# An antibody Fv against a TusA family sulfurtransferase

The target is a sulfurtransferase TusA family protein from Thiobacillus sp.

Target sequence: MPFRPAIFLPPILRTKKALTGLAKGDTLAVVSTDPGSLKDMQAFCKQTGNELVASSANQGEFEFLIRKN

Starting heavy and light chains, each numbered sequentially: VH: QVQLVQSGAEVKKPGASVKVSCKASGYTYKFYYMHWVRQAPGQGLEWMGTISLYDGNTNYAQKFQGRVSMTRDTSTSTVYMELSSLRYEDTAVYYCARLGAYGDNSILYYLPNQLGYWGQGTLVTVSS VL: QSVLTQPASVSGSPGQSITISCTGTSSDVGGLNYVSWYQQHPGKAPKLMIYEDSKRPSGVSSRFSGSKSGNTASLTISGLQAEDEADYYCFSSISSGGFVFGGGTKLTVL

In silico complex, binder last:
Amino acid sequence: MPFRPAIFLPPILRTKKALTGLAKGDTLAVVSTDPGSLKDMQAFCKQTGNELVASSANQGEFEFLIRKN
Amino acid sequence: QVQLVQSGAEVKKPGASVKVSCKASGYTYKFYYMHWVRQAPGQGLEWMGTISLYDGNTNYAQKFQGRVSMTRDTSTSTVYMELSSLRYEDTAVYYCARLGAYGDNSILYYLPNQLGYWGQGTLVTVSS
Amino acid sequence: QSVLTQPASVSGSPGQSITISCTGTSSDVGGLNYVSWYQQHPGKAPKLMIYEDSKRPSGVSSRFSGSKSGNTASLTISGLQAEDEADYYCFSSISSGGFVFGGGTKLTVL
């Protein structure tokens, strides 16, 4: 059985690190299992000036498309 | 498991067009890019462009602007690449490639240059 | 369209380590853009070996490592084996949009 991970850092910090290596205008797709991540991603994108292009929920998975500005 | 199956080999004359299909099966997320990459015989990999499976937006390498068109059909999980005004130097294997999801235990990312899944390739031969 | 610079060929003996370089500009490798690396055996599609400059996908041997400094990314293969004989390509985003492969490196294991 795979180990169920504990969340030690918010998904936002990991998303910020992933975006660091993208060119302006590139997009990052993100999948999280944390239901709080929608509000966090909305706030993150507003705070950092990146665009939350789309979001959805599918069977306990929360999907985000973020464009780096 | 993700699998990308491309249409069969094609032989075309100079000036014609070719349309290559790439059908995805298995687990897929709708927010990722599909890349098209070609490889002429004995040569390296050449990036042709991307299509977003979310909204169909495309980004083409300058070399192919005006000759390439990428489209998608979400109902069949298929993307298409059409290359027109074919020349002898367009003889190549054409690959579709999809982003893989990578990350840690709590979150997965589809970074735009992580080509984790590749089709088998489609040989297009341009000859008279 | 630009091409990232890789040596055309490198060679090594079994058990040795080799490094393949990938040199671009501040607009691609030298920017904040992540580099990925691909292995291609003859007649087969490429396989992702390194992403985010230095990370390995599951199933890729720890003998493969990646790094980046300035405008140059590097792929290092330690403990060379015959199966490592293949072509290797780096791949980067371009800051103005789009993507670019390196010219490719043929690795021969002697």

Every structure and effect described here is a computed prediction, and none rests on a binding measurement.

## The heavy-chain loops

The first variant carries heavy Y27R/S106G. Verdict: a predicted gain. In CDR-H1, heavy Tyr27 only grazes target Glu61, whereas arginine forms a salt bridge with it. In CDR-H3, heavy Ser106 lies loosely beside target Ser32 and Thr33, and glycine hydrogen-bonds to Thr33 through its backbone, perhaps because it can adopt angles that other residues resist. Either substitution could account for the gain, which comes despite light Lys55 approaching the like-charged target Lys17. This variant becomes the parent sequence.

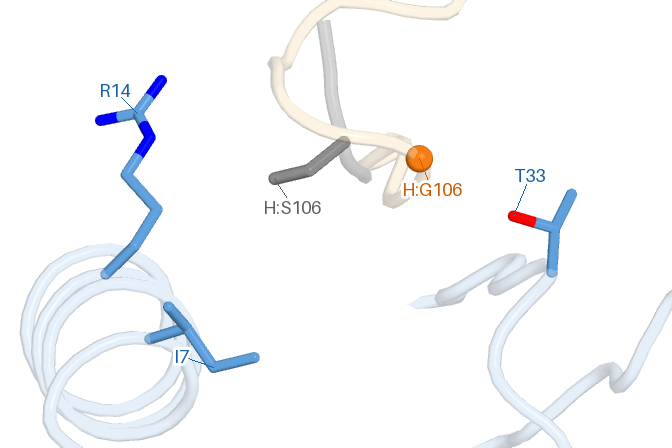
Heavy S106G near target Ile7, Arg14 and Thr33, with the old side chain in gray, the new in orange and target residues in blue. Throughout, dashed lines are the polar contacts of just the one model drawn; some don't hold up in repeat predictions, and the text doesn't count them.

What heavy G106N/P112Y does to predicted binding is weaken it greatly. In the parent, heavy Gly106 bonds to target Thr33 and heavy Pro112 rests against target Leu22 and Asp26. The variant cannot be placed on the target with confidence. Replacing both a glycine and a proline may reshape CDR-H3, though their effects cannot be separated. The parent stays.

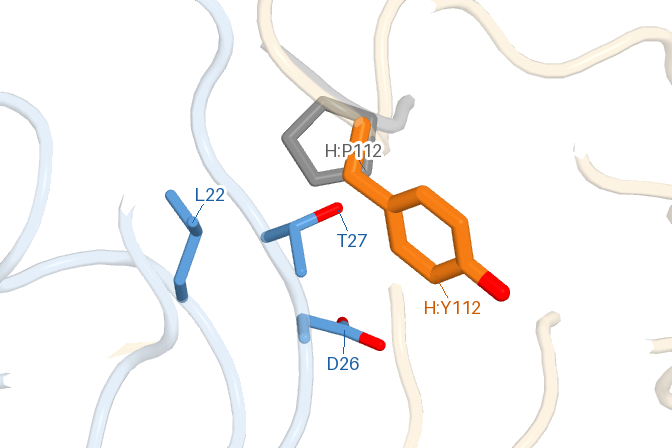
Heavy P112Y, laid onto the parent's pose, beside target Leu22, Asp26 and Thr27.

The heavy Y29L/L108H variant, modelled with the target, appears to be a much weaker binder and is set aside. Leucine at heavy 29 keeps the tyrosine's packing on target Val31 and Glu63 but loses its hydrogen bond to Glu61, offering nothing polar to either acid. Heavy His108 retains the backbone bond that leucine makes with target Val31, while heavy Tyr109 loses a hydrogen bond to target Thr15. These modest changes do not fully explain so large a drop.

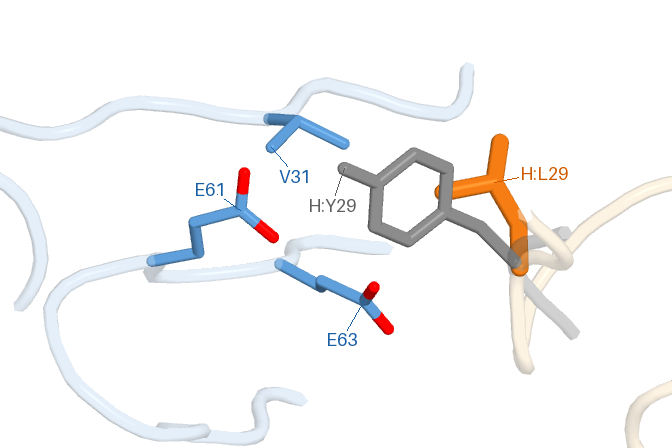
Heavy Y29L beside target Val31, Glu61 and Glu63.

Judged against the parent, the predicted hold of heavy Y109N/P112E is far looser, and no reliable pose emerges. Heavy Tyr109 lies between a target helix (Arg14, Thr15, Ala18) and a strand (Leu28, Val30), hydrogen-bonding to Thr15 and the Pro11 backbone. Asparagine is probably too small and polar for this space, and glutamate at heavy 112 would bring a negative charge toward target Asp26. Neither is kept.

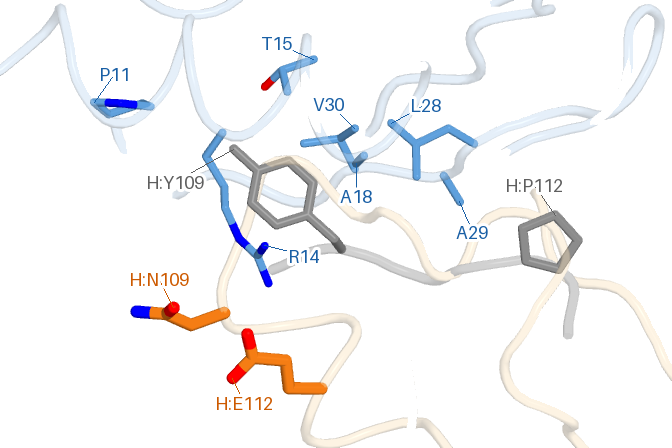
Heavy Y109N/P112E, laid onto the parent's pose, with target Pro11, Arg14, Thr15, Ala18, Leu28, Ala29 and Val30.

## CDR-L1 and the heavy-chain aromatics

Heavy Y29R with light Y34Q yields a binder predicted to grip far less firmly than the parent. Heavy Arg29 replaces the tyrosine's hydrogen bond with salt bridges to target Glu61 and Glu63, an apparently good match. However, light Tyr34 covers target Ala18, Gly21 and Leu22 and bonds to the backbones of Lys17 and Gly21, while glutamine merely brushes Lys17. Heavy Phe31 also loses some packing. The missing ring at the helix end is a plausible cause, although it is not tested alone. The parent stands.

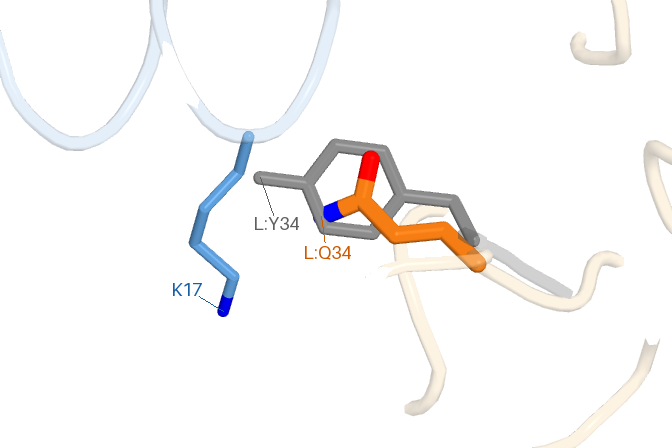
Light Y34Q near target Lys17, with the parent laid onto the variant's pose.

Light L32V comes next. Verdict: a predicted loss. Both leucine and valine at this CDR-L1 position only skim target Thr20 and Gly21, with valine also grazing Leu22. Nearby, light Tyr34 loses its packing on target Leu22, while heavy Leu111 gains contact with Leu22 and Leu28. The cost may therefore be indirect, arising from how the neighbours settle. Leucine is retained.

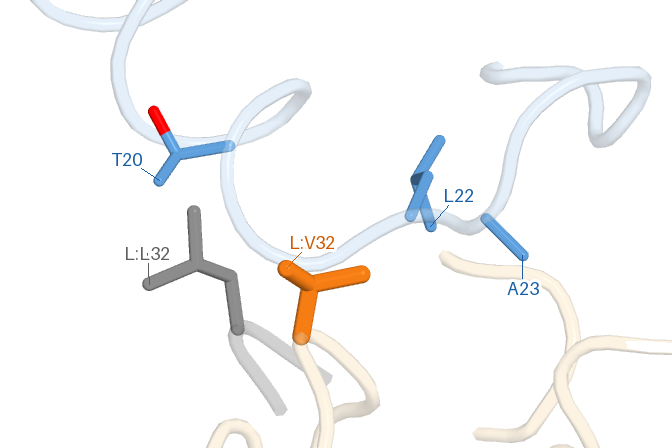
Light L32V beside target Thr20, Leu22 and Ala23.

The predicted effect of heavy Y29I/Y109H is to weaken binding, so the parent remains. Heavy Ile29, like leucine, packs on target Val31 and Glu63 without bonding to either glutamate. Heavy His109 preserves the tyrosine's packing and its bond to target Thr15, but not the bond to Pro11. Light Tyr34 also loses contacts with target Gly21 and Leu22. A more polar ring may suit the space beside target Leu28 and Val30 less well, but either substitution could be responsible.

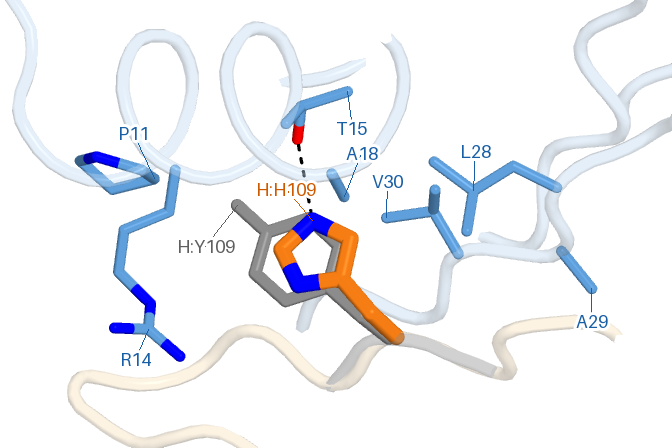
Heavy Y109H among target Pro11, Arg14, Thr15, Ala18, Leu28, Ala29 and Val30.

In the model, heavy F31I/P112M seems a far weaker binder, with no trustworthy placement. Heavy Phe31 spreads across two target strands, from Ala54 to Ser56 and from Glu63 to Leu65, a surface that branched isoleucine would probably cover poorly. Methionine at heavy 112 remains nonpolar beside target Leu22 but gives up proline's rigidity. The pair is discarded.

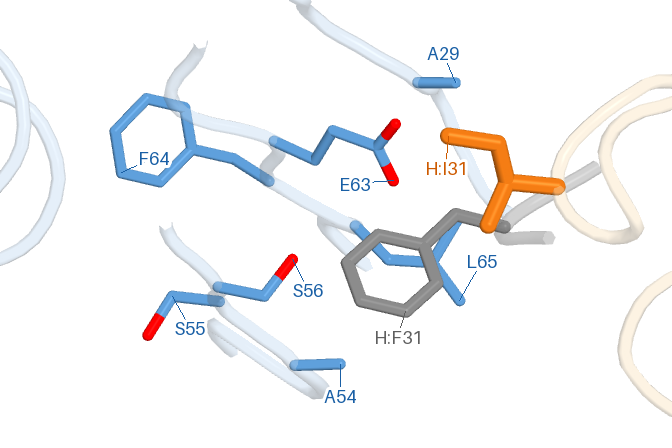
Heavy F31I with target Ala29, Ala54, Ser55, Ser56, Glu63, Phe64 and Leu65.

## Along the target's strands

Compared with the parent, heavy Y110D/light F99Y has a much looser predicted hold and no dependable pose. Heavy Tyr110 pairs its backbone with target Ala29 and packs against the same residue. Aspartate favours strand geometry less and would put a charge beside a nonpolar side chain. Light Phe99, in CDR-L3, scarcely reaches target Asp26, so the heavy substitution is the likelier cause, though this is an inference. The parent is unchanged.

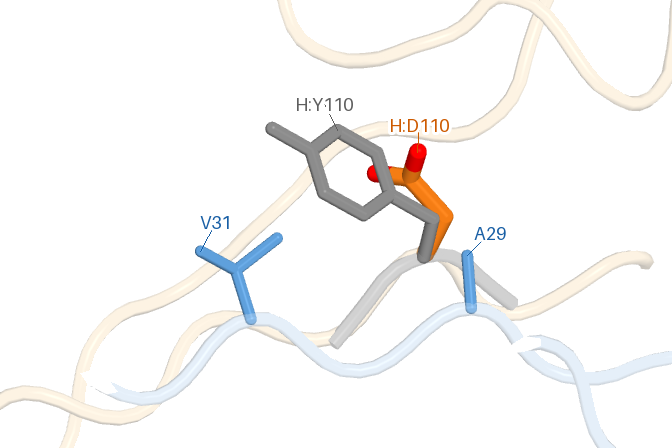
Heavy Y110D beside target Ala29 and Val31.

Heavy Y54R/I107P gives a binder expected to grip far less firmly, again without a well-defined complex. Heavy Tyr54, in CDR-H2, covers target Val53, Ala54 and Leu65, and heavy Ile107 packs against target Pro11 and Val30. Arginine brings charge to the first nonpolar patch. Proline could distort the backbone between heavy Gly106 and Leu108, both of which bond to the target. Neither substitution goes forward.

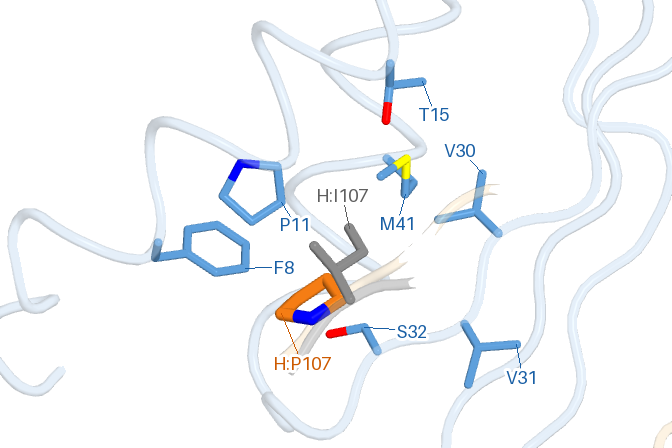
Heavy I107P with target Phe8, Pro11, Thr15, Val30, Val31, Ser32 and Met41.

The next variant is light S93G. Verdict: a computed loss. This CDR-L3 serine makes only a glancing contact with target Asp26, and glycine makes no steady contact at all. Heavy Pro112 loses its packing on Asp26 too, suggesting that the small side chain helps organise the place where both chains meet the target. Serine stays.

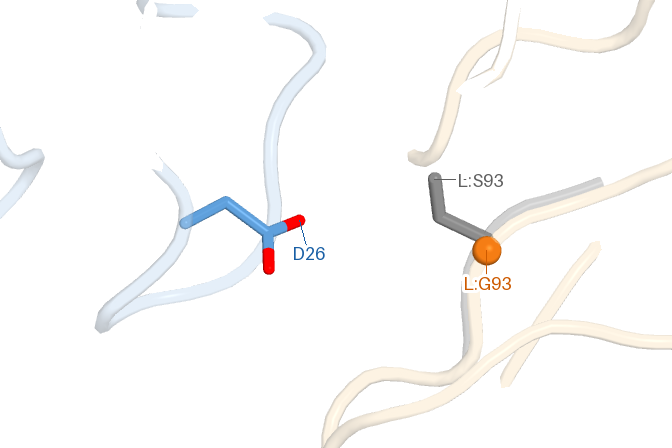
Light S93G near target Asp26.

What heavy Y54E/G106D does to modelled binding is weaken it. Heavy Glu54 still touches target Leu65 but gives up the tyrosine's contacts with Val53 and Ala54. Heavy Asp106 keeps the backbone pairing with target Thr33 but loses glycine's additional hydrogen bond there. The pairing thus does not strictly require glycine, although reduced contact at either site could explain the decline. The parent is kept.

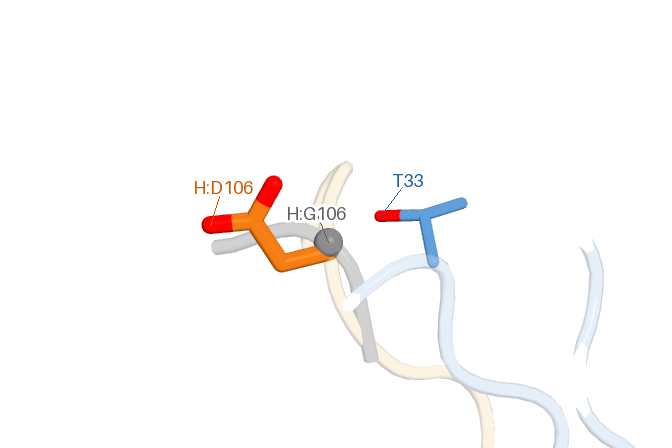
Heavy G106D beside target Thr33.

The heavy Y29T variant, modelled in complex, appears to be a stronger binder. Threonine gives up the tyrosine's packing on target Val31, Glu61 and Glu63, along with the bond to Glu61, and instead hydrogen-bonds to Glu63. Because this substitution stands alone, it shows that the model needs neither the ring nor its bond to Glu61. A short hydroxyl side chain seems to suit the acidic patch, providing a polar partner that leucine and isoleucine lack. This variant becomes the parent sequence.

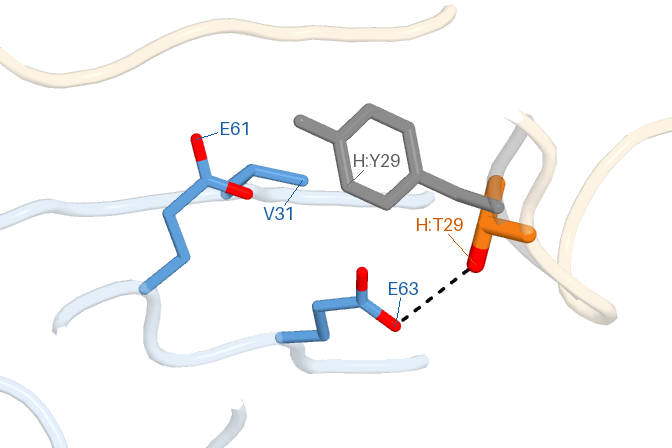
Heavy Y29T beside target Val31, Glu61 and Glu63.

Against this new parent, the predicted hold of heavy I107Q/L108T is far looser. Heavy Gln107 still packs on target Pro11 and Val30 but loses isoleucine's contact with Ser32, and heavy Thr108 keeps the backbone bond to target Val31. So little change in contacts leaves the size of the loss unexplained, though sheltering more polar side chains from water may be costly. Both original residues remain.

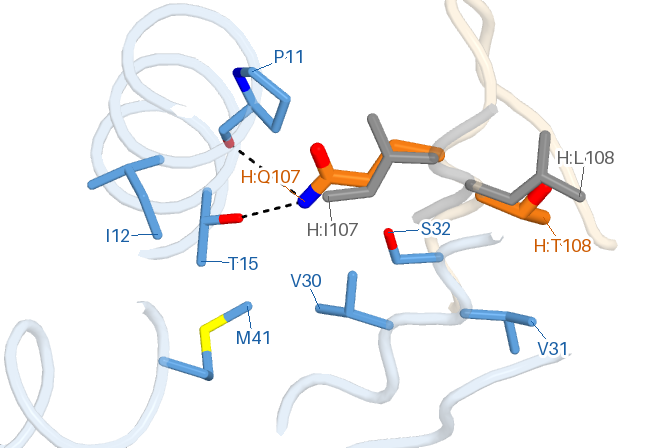
Heavy I107Q/L108T with target Pro11, Ile12, Thr15, Val30, Val31, Ser32 and Met41.

## Around the target helix and its adjoining loop

Heavy D104Y yields a binder predicted to grip less firmly than the parent. Heavy Asp104 has no steady contact in this parent, although it forms a salt bridge with target Arg14 in the starting design. Tyrosine only brushes Arg14, and heavy Ile107 loses its packing on target Val30. An acid near the arginine may be useful even when the pairing is intermittent. Aspartate is retained.

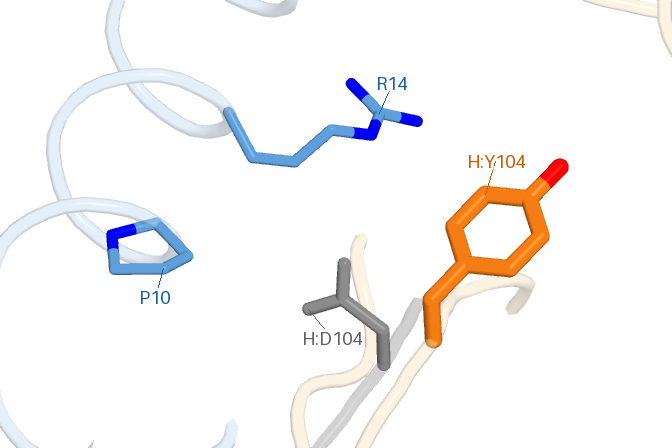
Heavy D104Y near target Pro10 and Arg14.

Light S96G follows. Verdict: a large predicted loss. The CDR-L3 serine has no lasting target contact, glycine just reaches target Ala23, and light Leu32 gains packing on target Thr20. The contacts do not account for the result, and added loop flexibility is only a possible explanation. The parent stands.

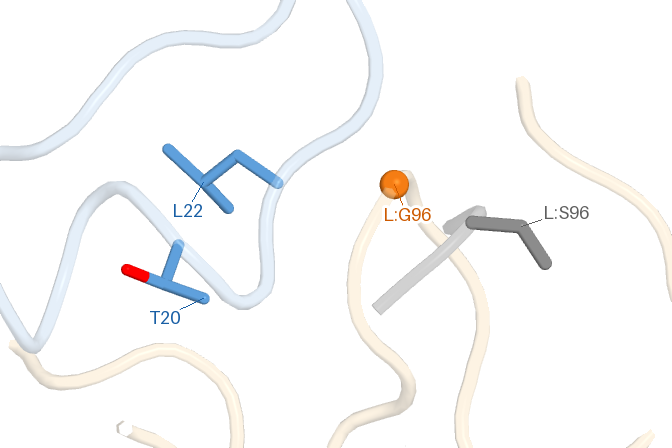
Light S96G near target Thr20 and Leu22, with the parent laid onto the variant's pose.

The effect of light Y51E/E52Q is to leave predicted binding about as it is. Neither the framework position 51 nor the CDR-L2 position 52 contacts the target steadily, before or after. Moving the negative charge along by one residue creates no salt bridge, and new packing of heavy Leu111 on target Leu22 brings no evident benefit. The pair is not adopted.

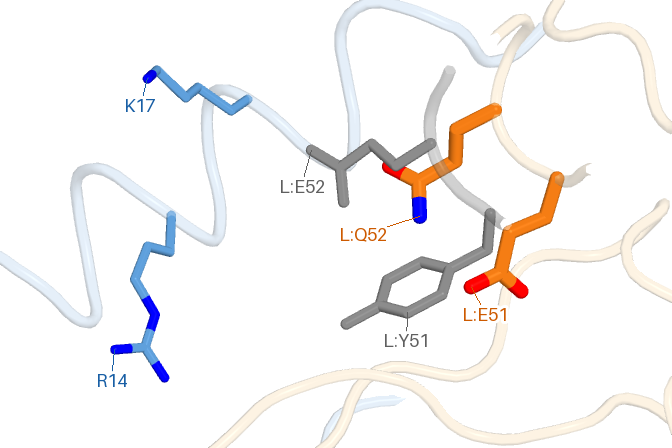
Light Y51E/E52Q with target Arg14 and Lys17.

Modelled with the target, heavy Y109F/light G97N appears to be a stronger binder. Heavy Phe109 keeps the ring's packing on target Arg14, Thr15, Leu28 and Val30 while dropping the hydrogen bonds to Pro11 and Thr15. In CDR-L3, light Asn97 lightly touches target Gly25 and Asp26, where glycine makes no steady contact. Neither substitution can claim the gain alone, but the tyrosine hydroxyl is evidently dispensable here, suggesting that the nonpolar ring matters more. Both are carried forward.

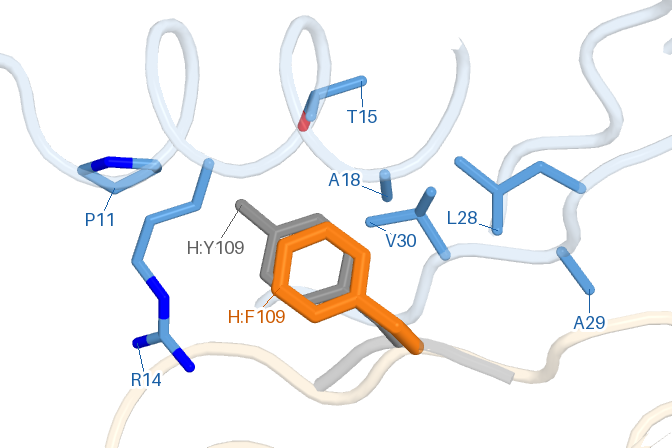
Heavy Y109F among target Pro11, Arg14, Thr15, Ala18, Leu28, Ala29 and Val30.

## The whole interface

That last variant is the best overall, combining heavy Y27R/Y29T/S106G/Y109F with light G97N. Its interface is modelled with confidence, and it is predicted to bind far better than the starting design.

Final sequence: VH: QVQLVQSGAEVKKPGASVKVSCKASGRTTKFYYMHWVRQAPGQGLEWMGTISLYDGNTNYAQKFQGRVSMTRDTSTSTVYMELSSLRYEDTAVYYCARLGAYGDNGILFYLPNQLGYWGQGTLVTVSS VL: QSVLTQPASVSGSPGQSITISCTGTSSDVGGLNYVSWYQQHPGKAPKLMIYEDSKRPSGVSSRFSGSKSGNTASLTISGLQAEDEADYYCFSSISSNGFVFGGGTKLTVL

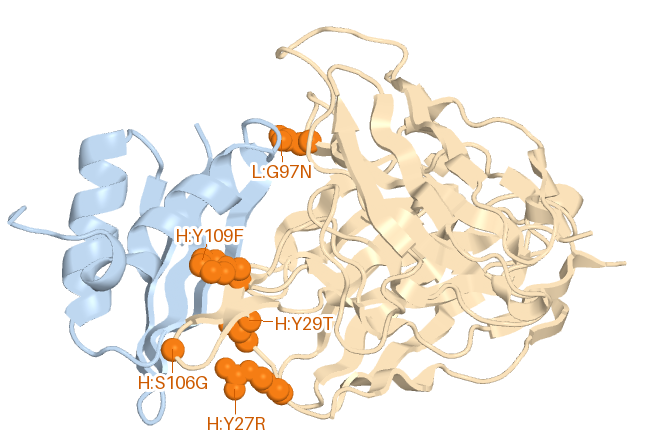
The final complex, with the target in pale blue, the binder in pale orange and side chains that differ from the start as orange spheres.

The predictions favour a CDR-H3 that runs along the target's strand, with heavy Gly106, Leu108 and Tyr110 bonding through their backbones to target Thr33, Val31 and Ala29. They favour nonpolar side chains around this pairing: heavy Ile107 against target Pro11 and Val30, heavy Phe109 between helix and strand, and heavy Pro112 by target Leu22 and Asp26. Aromatic rings flank the loop, with heavy Phe31 and Tyr54 over target Ala54 and Leu65, and light Tyr34 at the helix end.

At the edges, the favoured partners are polar: heavy Arg27 for target Glu61, the short heavy Thr29 for target Glu63, heavy Asp104 for target Arg14 and light Ser93 for target Asp26.

The predictions argue against putting polar or charged residues on the nonpolar patches, removing the flanking rings or replacing heavy Pro112, though that evidence comes from paired substitutions. Single substitutions also warn against shortening light Leu32 or exchanging light Ser93 or Ser96 for glycine, however little these residues appear to touch the target.